# Designing a minibinder against a WXG100 family type VII secretion target

The target is a WXG100 family type VII secretion protein from Gammaproteobacteria; the sequence used may be one domain of it.

Target sequence: MNKLNNITLTEYDFRQLNLMKETLGAYVENKIPLNVLIDRLRDLLDCLQDVNNEWKEQFYEHWLSLEQVYAVALDRNEPQSQYESYINDSVKGMDSLLGL

Starting minibinder, the first reference: MSRERRARARKRLGRVLKAKFERNSARALVEKALDHPDVDPEALERLRRVVERVLEEAEEDEDEDEIAERIEEGLGPEGARAAIDIIAIVLGLR

The two are predicted to dock like this:
Amino acid sequence: MNKLNNITLTEYDFRQLNLMKETLGAYVENKIPLNVLIDRLRDLLDCLQDVNNEWKEQFYEHWLSLEQVYAVALDRNEPQSQYESYINDSVKGMDSLLGL
Amino acid sequence: MSRERRARARKRLGRVLKAKFERNSARALVEKALDHPDVDPEALERLRRVVERVLEEAEEDEDEDEIAERIEEGLGPEGARAAIDIIAIVLGLR
Repeated sequence: MNKLNNITLTEYDFRQLNLMKETLGAYVENKIPLNVLIDRLRDLLDCLQDVNNEWKEQFYEHWLSLEQVYAVALDRNEPQSQYESYINDSVKGMDSLLGL
Repeated sequence: MSRERRARARKRLGRVLKAKFERNSARALVEKALDHPDVDPEALERLRRVVERVLEEAEEDEDEDEIAERIEEGLGPEGARAAIDIIAIVLGLR
């Protein structure tokens, strides 16, 4: 159970969370690359105002996992597919947190 | 080609390290890394020292990308490679 189910959301934060969900969906549908997903999610996450810190920290951990894997793969000149299980785990975690 | 790729990776590394030291605390990263026999403790200490110095010197309104660039510059090419290896080890990547 994610923490958003137990929190009154502002209209602004509700819209930002929906944009995050749409951005994640776009990545899953191969409409944007991983680096674009990482950058857009960070910008949207930084805009949230009244979402509790525990939720934000959990989301940031998944976001940071993507950023770390991307940096490692890029430095080592390795295909993103080599780390697909790590990426998918983080995407699933984010999807779960946004499922509200 | 490889120079541009490494530069892009190094910018991302700077942002990763800033985020880890600000949100997950340096203690969590260092504690996990110290438990790994493959981590070079001198490389870890240099990494910690560079990042903590840059963050301590950073102004409250300083741009995140500028802080990340100063981290990358403080590490240098060898420090950045060591940081990538430490991150990979801690994450359990090959």

Every structure and binding effect described here was computed by a model, and none of it is an experimental finding.

## The start of helix 1, near L74 and D75

The first design carried three mutations, R6E, A19K and N24V. In the reference, binder R6 on helix 1 hydrogen-bonded to the backbone of target D75, A19 lay at the edge of target L64, and N24, in the loop after the helix, touched nothing steadily. The design was inferior by the score, and the reference stayed. E6 had no steady contact, K19 packed against target Y60, and V24 still touched nothing. Binder R23 gained a salt bridge with target E61, but R10 lost its salt bridge with D75, and D85 lost its own with target R76. An acidic residue near D75 is a plausible cause, though the three changes were not separated.

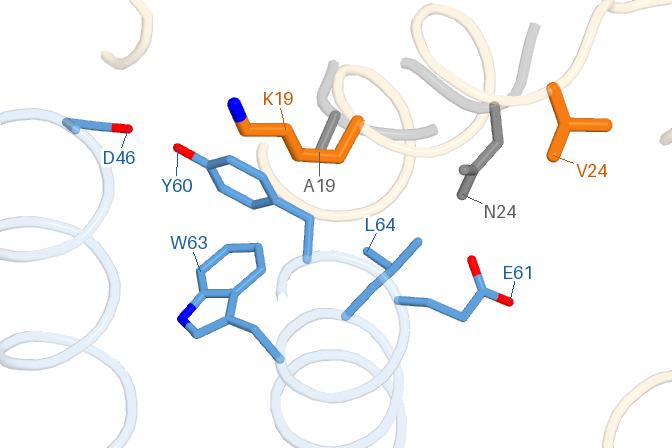
A19K and N24V near target residues Y60, E61 and L64, with the old side chains in gray, the new ones in orange and the target's residues in blue. In every panel, a dashed line is a polar contact in that particular model; the text goes by what most predictions agree on, which may be fewer bonds.

The next design changed only R5, one helix 1 residue earlier, to glutamate (R5E). R5 hydrogen-bonded to the backbone of target L74 and D75 and packed against L74 and N77. The mutation was predicted to be damaging, so R5 was kept. E5 made no steady contact, and neighboring R8 and A9 lost their packing on L74 and D75 respectively. The reversed charge probably set E5 against acidic D75.

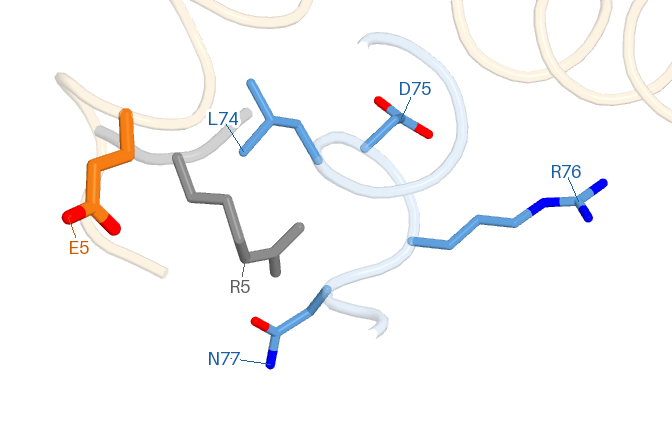
R5E beside target residues L74, D75, R76 and N77.

## Helix 1 and helix 5, from Y60 to D75

V16L, R23Y and I84F were then made together. On helix 1, V16 packed against target L64, E67 and Q68, and R23 against Y60. On helix 5, I84 packed against target A71, V72 and D75. The modelled interface improved, and all three mutations were carried into the new reference. L16 kept E67 and Q68 but not L64, Y23 touched E57 as well as Y60, and F84 held the same three residues as I84. This came despite losing the R10–D75 and D85–R76 salt bridges and the packing of binder A88 on V72. Larger nonpolar side chains may have covered more surface, but this design alone cannot say which change mattered.

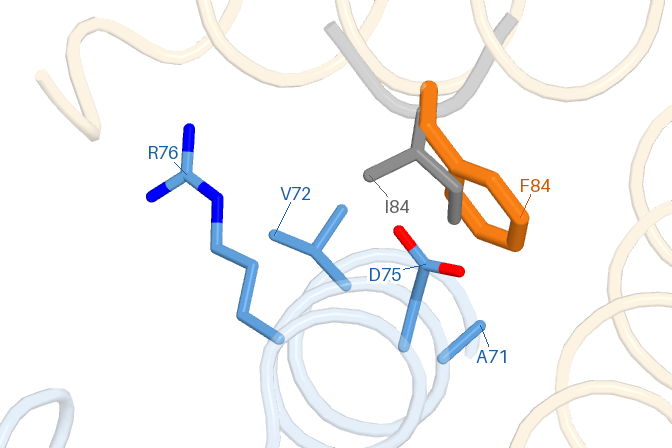
I84F against target residues A71, V72, D75 and R76.

Another triple followed: R5Y, R12N and L93M. R5 still held L74, D75 and N77. R12, on helix 1, formed salt bridges with target D39 and E67 and packed against E67 and Y70. L93, in the C-terminal loop, packed against target V72, Y83 and Y86. By the score this design was far inferior, and none of it was kept. The model gave no reliable placement of the binder, so there were no new contacts to read. Two positive charges facing acidic or polar surface had gone, which may have contributed, but the three effects cannot be divided.

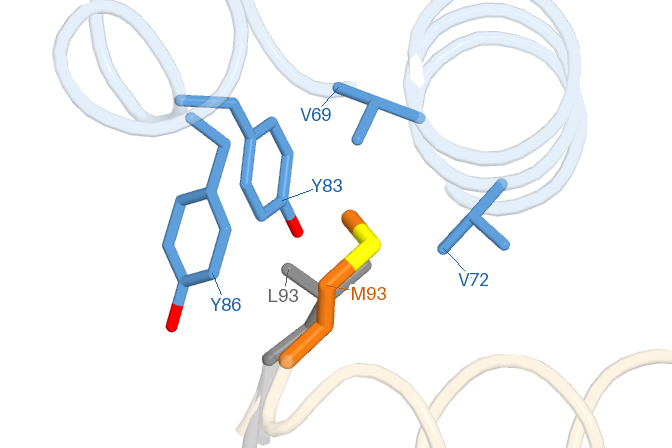
L93M laid onto the earlier design's pose, near target residues V69, V72, Y83 and Y86.

R15V tested a single helix 1 position. R15 formed salt bridges with target D39 and E67, yet it also packed against target R42, a residue of like charge. The mutation was predicted to be tolerated, with essentially no change, and the reference kept R15. V15 still packed against R42. Losing two attractions while removing one repulsion may have roughly balanced out.

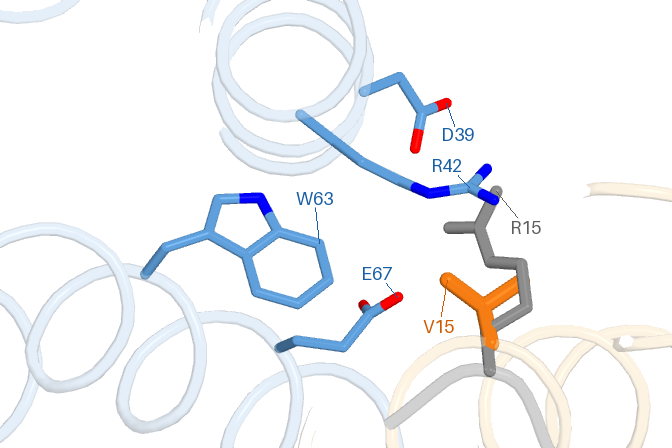
R15V near target residues D39, R42, W63 and E67.

## Y60 and Q68

Y23R changed the position 23 tyrosine of the reference back to the original arginine. Y23 had packed against target E57 and Y60. The modelled interaction got stronger, and R23 entered the reference alongside L16 and F84. R23 kept both packing contacts and added a salt bridge with E57. A positive charge suits this acidic edge of the target, which probably explains the gain; it also suggests that R23Y was not what had helped the earlier triple.

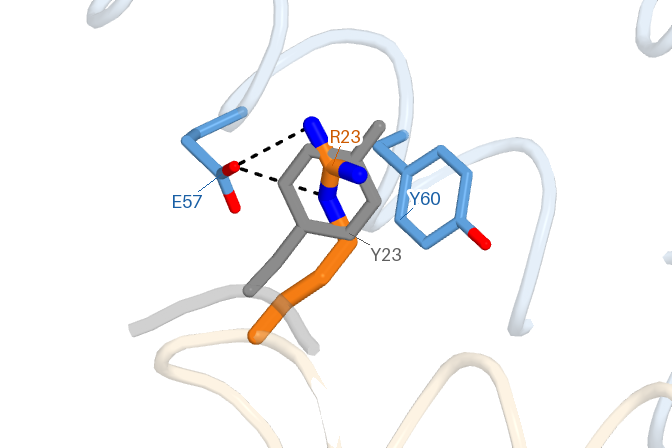
Y23R beside target residues E57 and Y60.

L91K came next, near the end of helix 5, where L91 packed against target Q68. The mutation was predicted to be advantageous and was carried forward. K91 packed against both S65 and Q68 and hydrogen-bonded to S65, while binder I87 picked up packing on V72 and K20 lost its packing on Q68. A long side chain with a polar end probably suits this polar patch better than leucine.

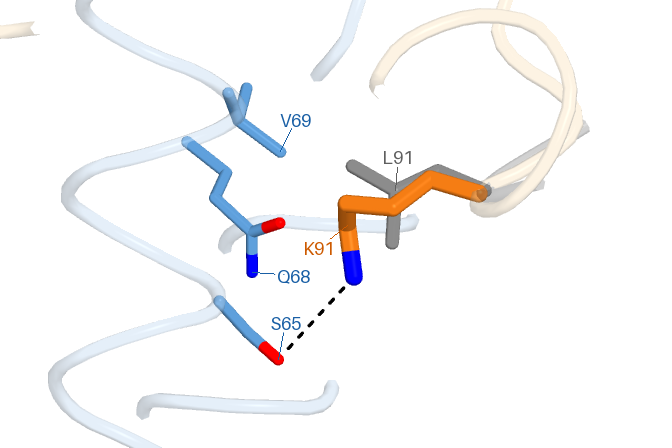
L91K near target residues S65, Q68 and V69.

## Helix 5 and the C-terminal end

F84Y, I87T and A88M altered three helix 5 positions at once. F84 packed against target A71, V72 and D75, I87 against Q68 and V72, and A88 only grazed V72 and R76. The modelled interface deteriorated sharply, and the reference was unchanged. No dependable arrangement of the complex emerged, so the new contacts are unknown. Two of the changes brought polar groups into largely nonpolar packing, a possible cause that the combination leaves unproven.

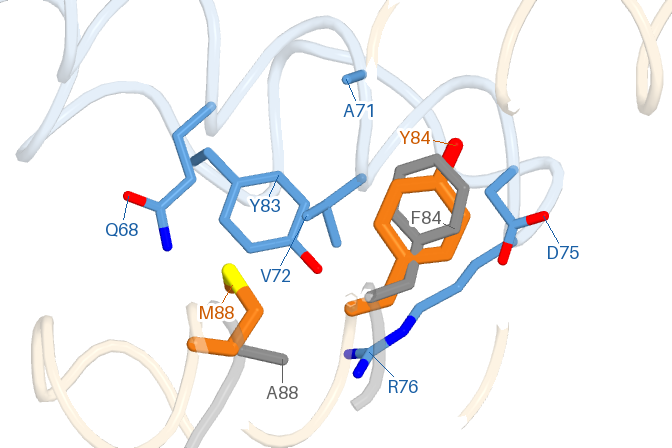
F84Y and A88M near target residues Q68, A71, V72, D75, R76 and Y83.

R6H, A19L and K91R were combined next. R6 now only brushed target D75, A19 lightly met R42, W63 and L64, and K91 held S65 and Q68. This design was far inferior by the score and was dropped. Yet H6 hydrogen-bonded to D75 and packed against it, L19 packed against R42, W63 and L64, and R91 packed against and hydrogen-bonded to Q68. R91 did lose S65, and I87 lost V72, but two close pairings of like charge also disappeared, K18 with R42 and E64 with D46. The contacts do not account for so large a drop.

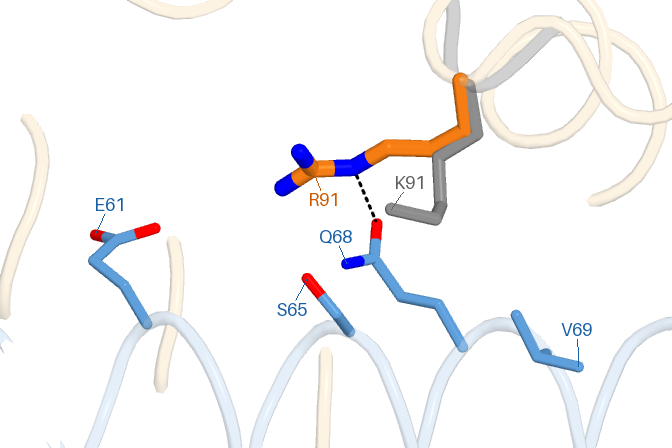
K91R beside target residues E61, S65, Q68 and V69.

R94I replaced the last residue of the binder, whose backbone hydrogen-bonded to target R76. The modelled interaction got weaker, and R94 stayed. I94 only grazed R76 and its backbone bond was gone; elsewhere K20 lost its hydrogen bond to Q68 and I87 its packing on V72, while S25 gained a hydrogen bond to E61. Any residue has a backbone, so the loss suggests that the chain end shifted, for reasons the contacts do not show.

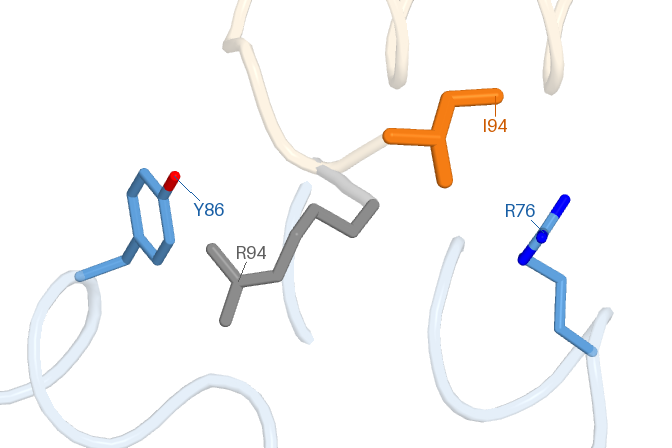
R94I near target residues R76 and Y86.

## The middle of helix 1

L16R placed a charged residue where L16 packed against target E67 and Q68. The mutation was predicted to be severely damaging, and L16 was retained. The model could not place this binder with any confidence. Acidic E67 might seem to invite arginine, but the position appears to depend on nonpolar packing.

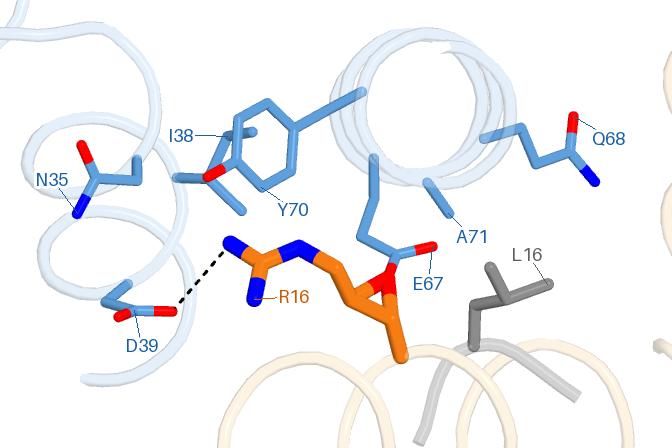
L16R near target residues N35, I38, D39, E67, Q68, Y70 and A71.

R3E, A9I and K20T were spread along helix 1. R3 had no steady contact, A9 packed against target L74 and D75, and K20 packed against L64 and hydrogen-bonded to Q68. By the score the design was far inferior, and the reference held. E3 still touched nothing, and I9 kept both contacts of A9. T20 only skimmed L64 and lost Q68; R5 exchanged its bond to the D75 backbone for one to N77, and R8 came away from L74. Threonine is probably too short to replace lysine here, but the share of each mutation is unknown.

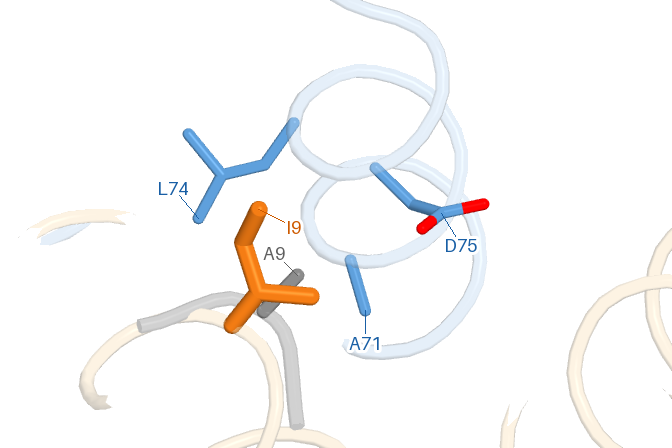
A9I near target residues A71, L74 and D75.

## Helix 5 beside S65, Q68 and D75

K91F tested an aromatic ring in place of K91, which hydrogen-bonded to target S65 and packed against S65 and Q68. The modelled interface deteriorated, so K91 remained. F91 packed against Q68 alone. R23 gained packing on E57, but the salt bridge from binder E64 to target R42 and the packing of I87 on V72 were lost. Phenylalanine's side chain cannot hydrogen-bond to S65 as lysine did, a likely part of the cost.

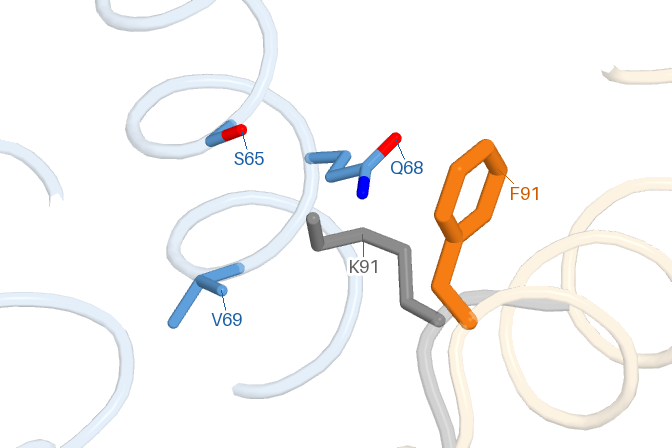
K91F beside target residues S65, Q68 and V69.

F84I put isoleucine back at position 84, where F84 packed against target A71, V72 and D75. The mutation was predicted to be damaging, and F84 stayed. I84 touched the same three residues, D85 regained its salt bridge with R76, and A88 again packed against V72. Since the listed contacts were no poorer, the larger aromatic surface of phenylalanine is the likeliest difference.

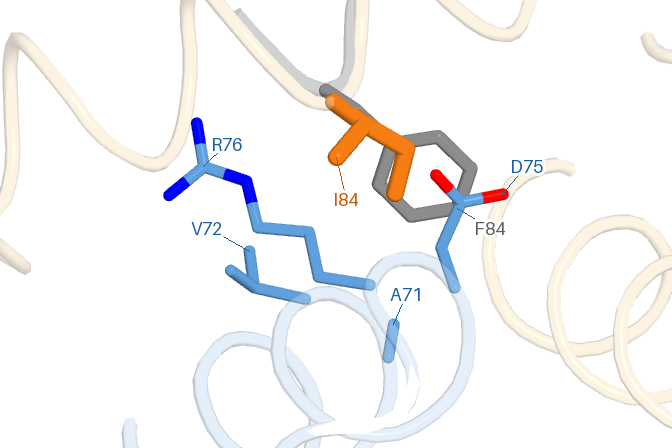
F84I against target residues A71, V72, D75 and R76.

R12W, F84N and K91Q changed three contact residues together. R12 made its salt bridges with target D39 and E67 and packed against E67 and Y70, F84 covered A71, V72 and D75, and K91 held S65 and Q68. The modelled interaction became much weaker, and the reference did not change. With no trustworthy pose, the fate of each contact is unknown. The loss of two positive charges and a nonpolar ring may have added up, but no single change can be blamed.

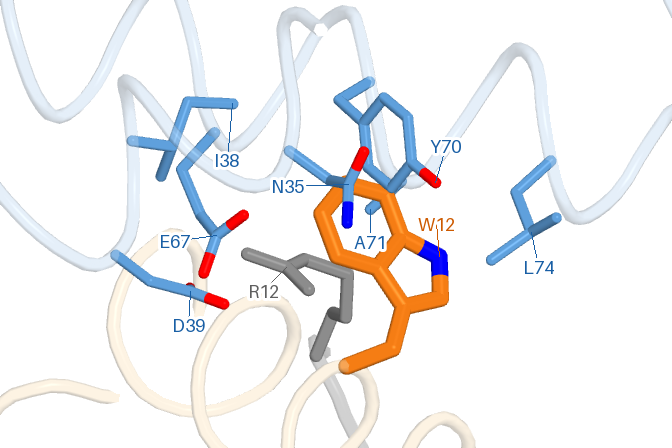
R12W laid onto the earlier design's pose, near target residues N35, I38, D39, E67, Y70, A71 and L74.

R81Y altered a helix 5 residue that only skimmed target D75. The design was far inferior by the score and was not adopted. Y81 skimmed D75 just as lightly, while K20 lost its hydrogen bond to Q68 and R23 its packing on Y60. Losing a positive charge near D75 may matter, though so slight a contact hardly explains the size of the effect.

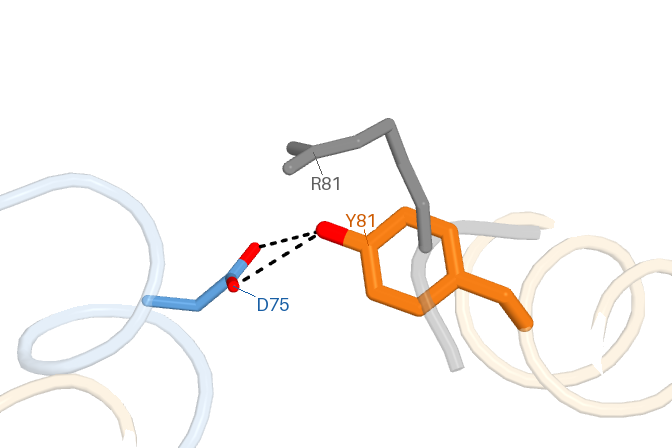
R81Y near target residue D75.

R81I tried a nonpolar side chain at the same place, where R81 grazed D75. This mutation too was predicted to be severely damaging, and R81 stayed. I81 had no steady contact, and binder R15 came close to target R42, a like charge. The missing positive charge is again a possible reason, but only a partial one.

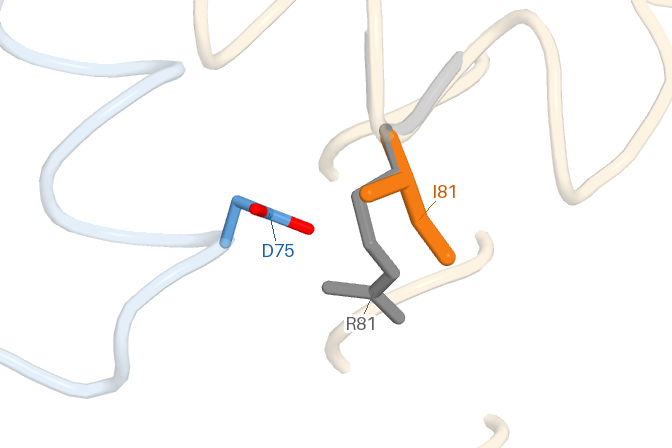
R81I near target residue D75.

## Position 23 beside Y60

R23H replaced an arginine that packed against and hydrogen-bonded to target Y60, although it sat near R42, a like charge. The modelled interface deteriorated, and R23 was kept. H23 packed against E57 and Y60 and hydrogen-bonded to E57, while the backbone bond from R94 to R76 disappeared. Histidine is smaller and mostly uncharged at neutral pH, so it probably answers the acidic surroundings less well.

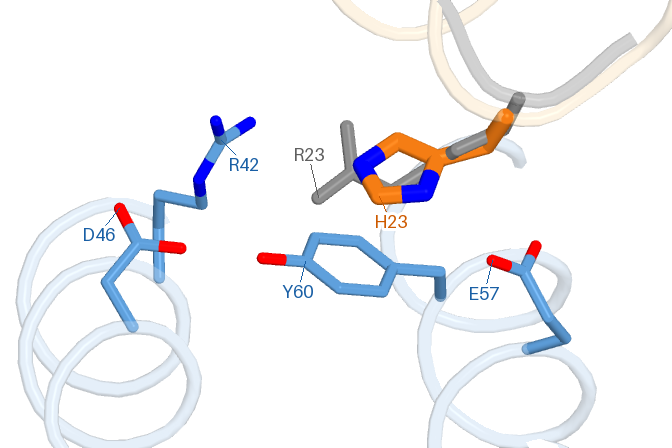
R23H near target residues R42, D46, E57 and Y60.

K20T, R23Y and V39S came together. K20 packed against target L64 and hydrogen-bonded to Q68, R23 held Y60 as before, and V39, in a loop, had no steady contact. The design was inferior by the score and left the reference as it was. T20 only brushed L64, Y23 packed against Y60 without the hydrogen bond, and S39 touched nothing. The lost polar contacts of K20 and R23 are the likely reason, without a way to weigh them separately.

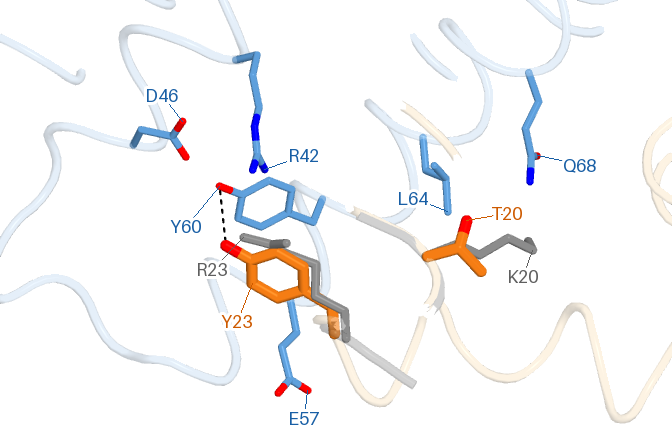
R23Y and K20T near target residues R42, D46, E57, Y60, L64 and Q68.

## The complete complex

The best design was therefore the reference that included L91K. It differs from the start by V16L, I84F and L91K, with R23 as it was originally, and it was predicted to be far superior to the starting design.

Best design: MSRERRARARKRLGRLLKAKFERNSARALVEKALDHPDVDPEALERLRRVVERVLEEAEEDEDEDEIAERIEEGLGPEGARAAFDIIAIVKGLR

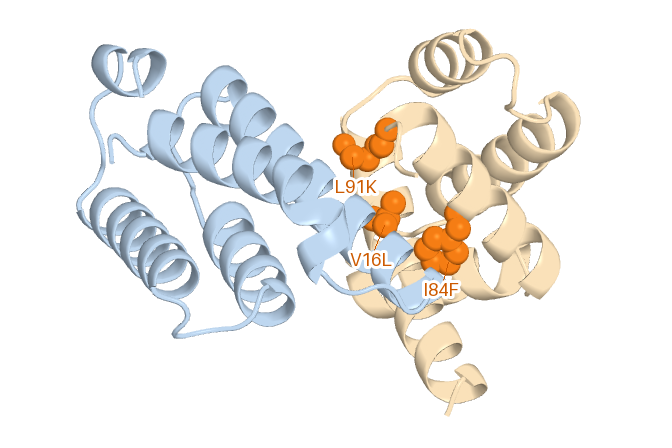
The whole final complex, with the target in pale blue, the binder in pale orange and the side chains that differ from the start as orange spheres.

## What this target wants from a binder

The predictions favor a binder whose helices 1 and 5 carry most of the interface, with support from the C-terminal loop.

On helix 1, they favor arginine at position 5, where glutamate alone was damaging beside target D75. Position 16 favors a nonpolar side chain: leucine was part of an improved design, and arginine was severely damaging. Position 23 favors arginine near E57 and Y60, over both tyrosine and histidine. Lysine at position 20 and arginine at position 12 look useful for reaching Q68 and the D39–E67 pair, but they were changed only in combinations. Position 15 is more forgiving, since valine did about as well as arginine.

On helix 5, phenylalanine is favored at position 84, over A71 and V72; isoleucine was inferior there, and the polar replacements were tried only alongside other changes. Position 91 favors lysine, which reaches both S65 and Q68, over leucine or phenylalanine. Arginine at position 81 also appears important, although its faint contact does not show why. At the C-terminus, R94 was preferred to isoleucine, again without a clear cause.

What the predictions advise against is acidic side chains near D75, a charge in the packing spot at position 16, and the loss of positive charge near the target's acidic residues, with R15 as the exception. Good-looking contacts are not enough by themselves: some designs kept or gained them and were still predicted to be worse.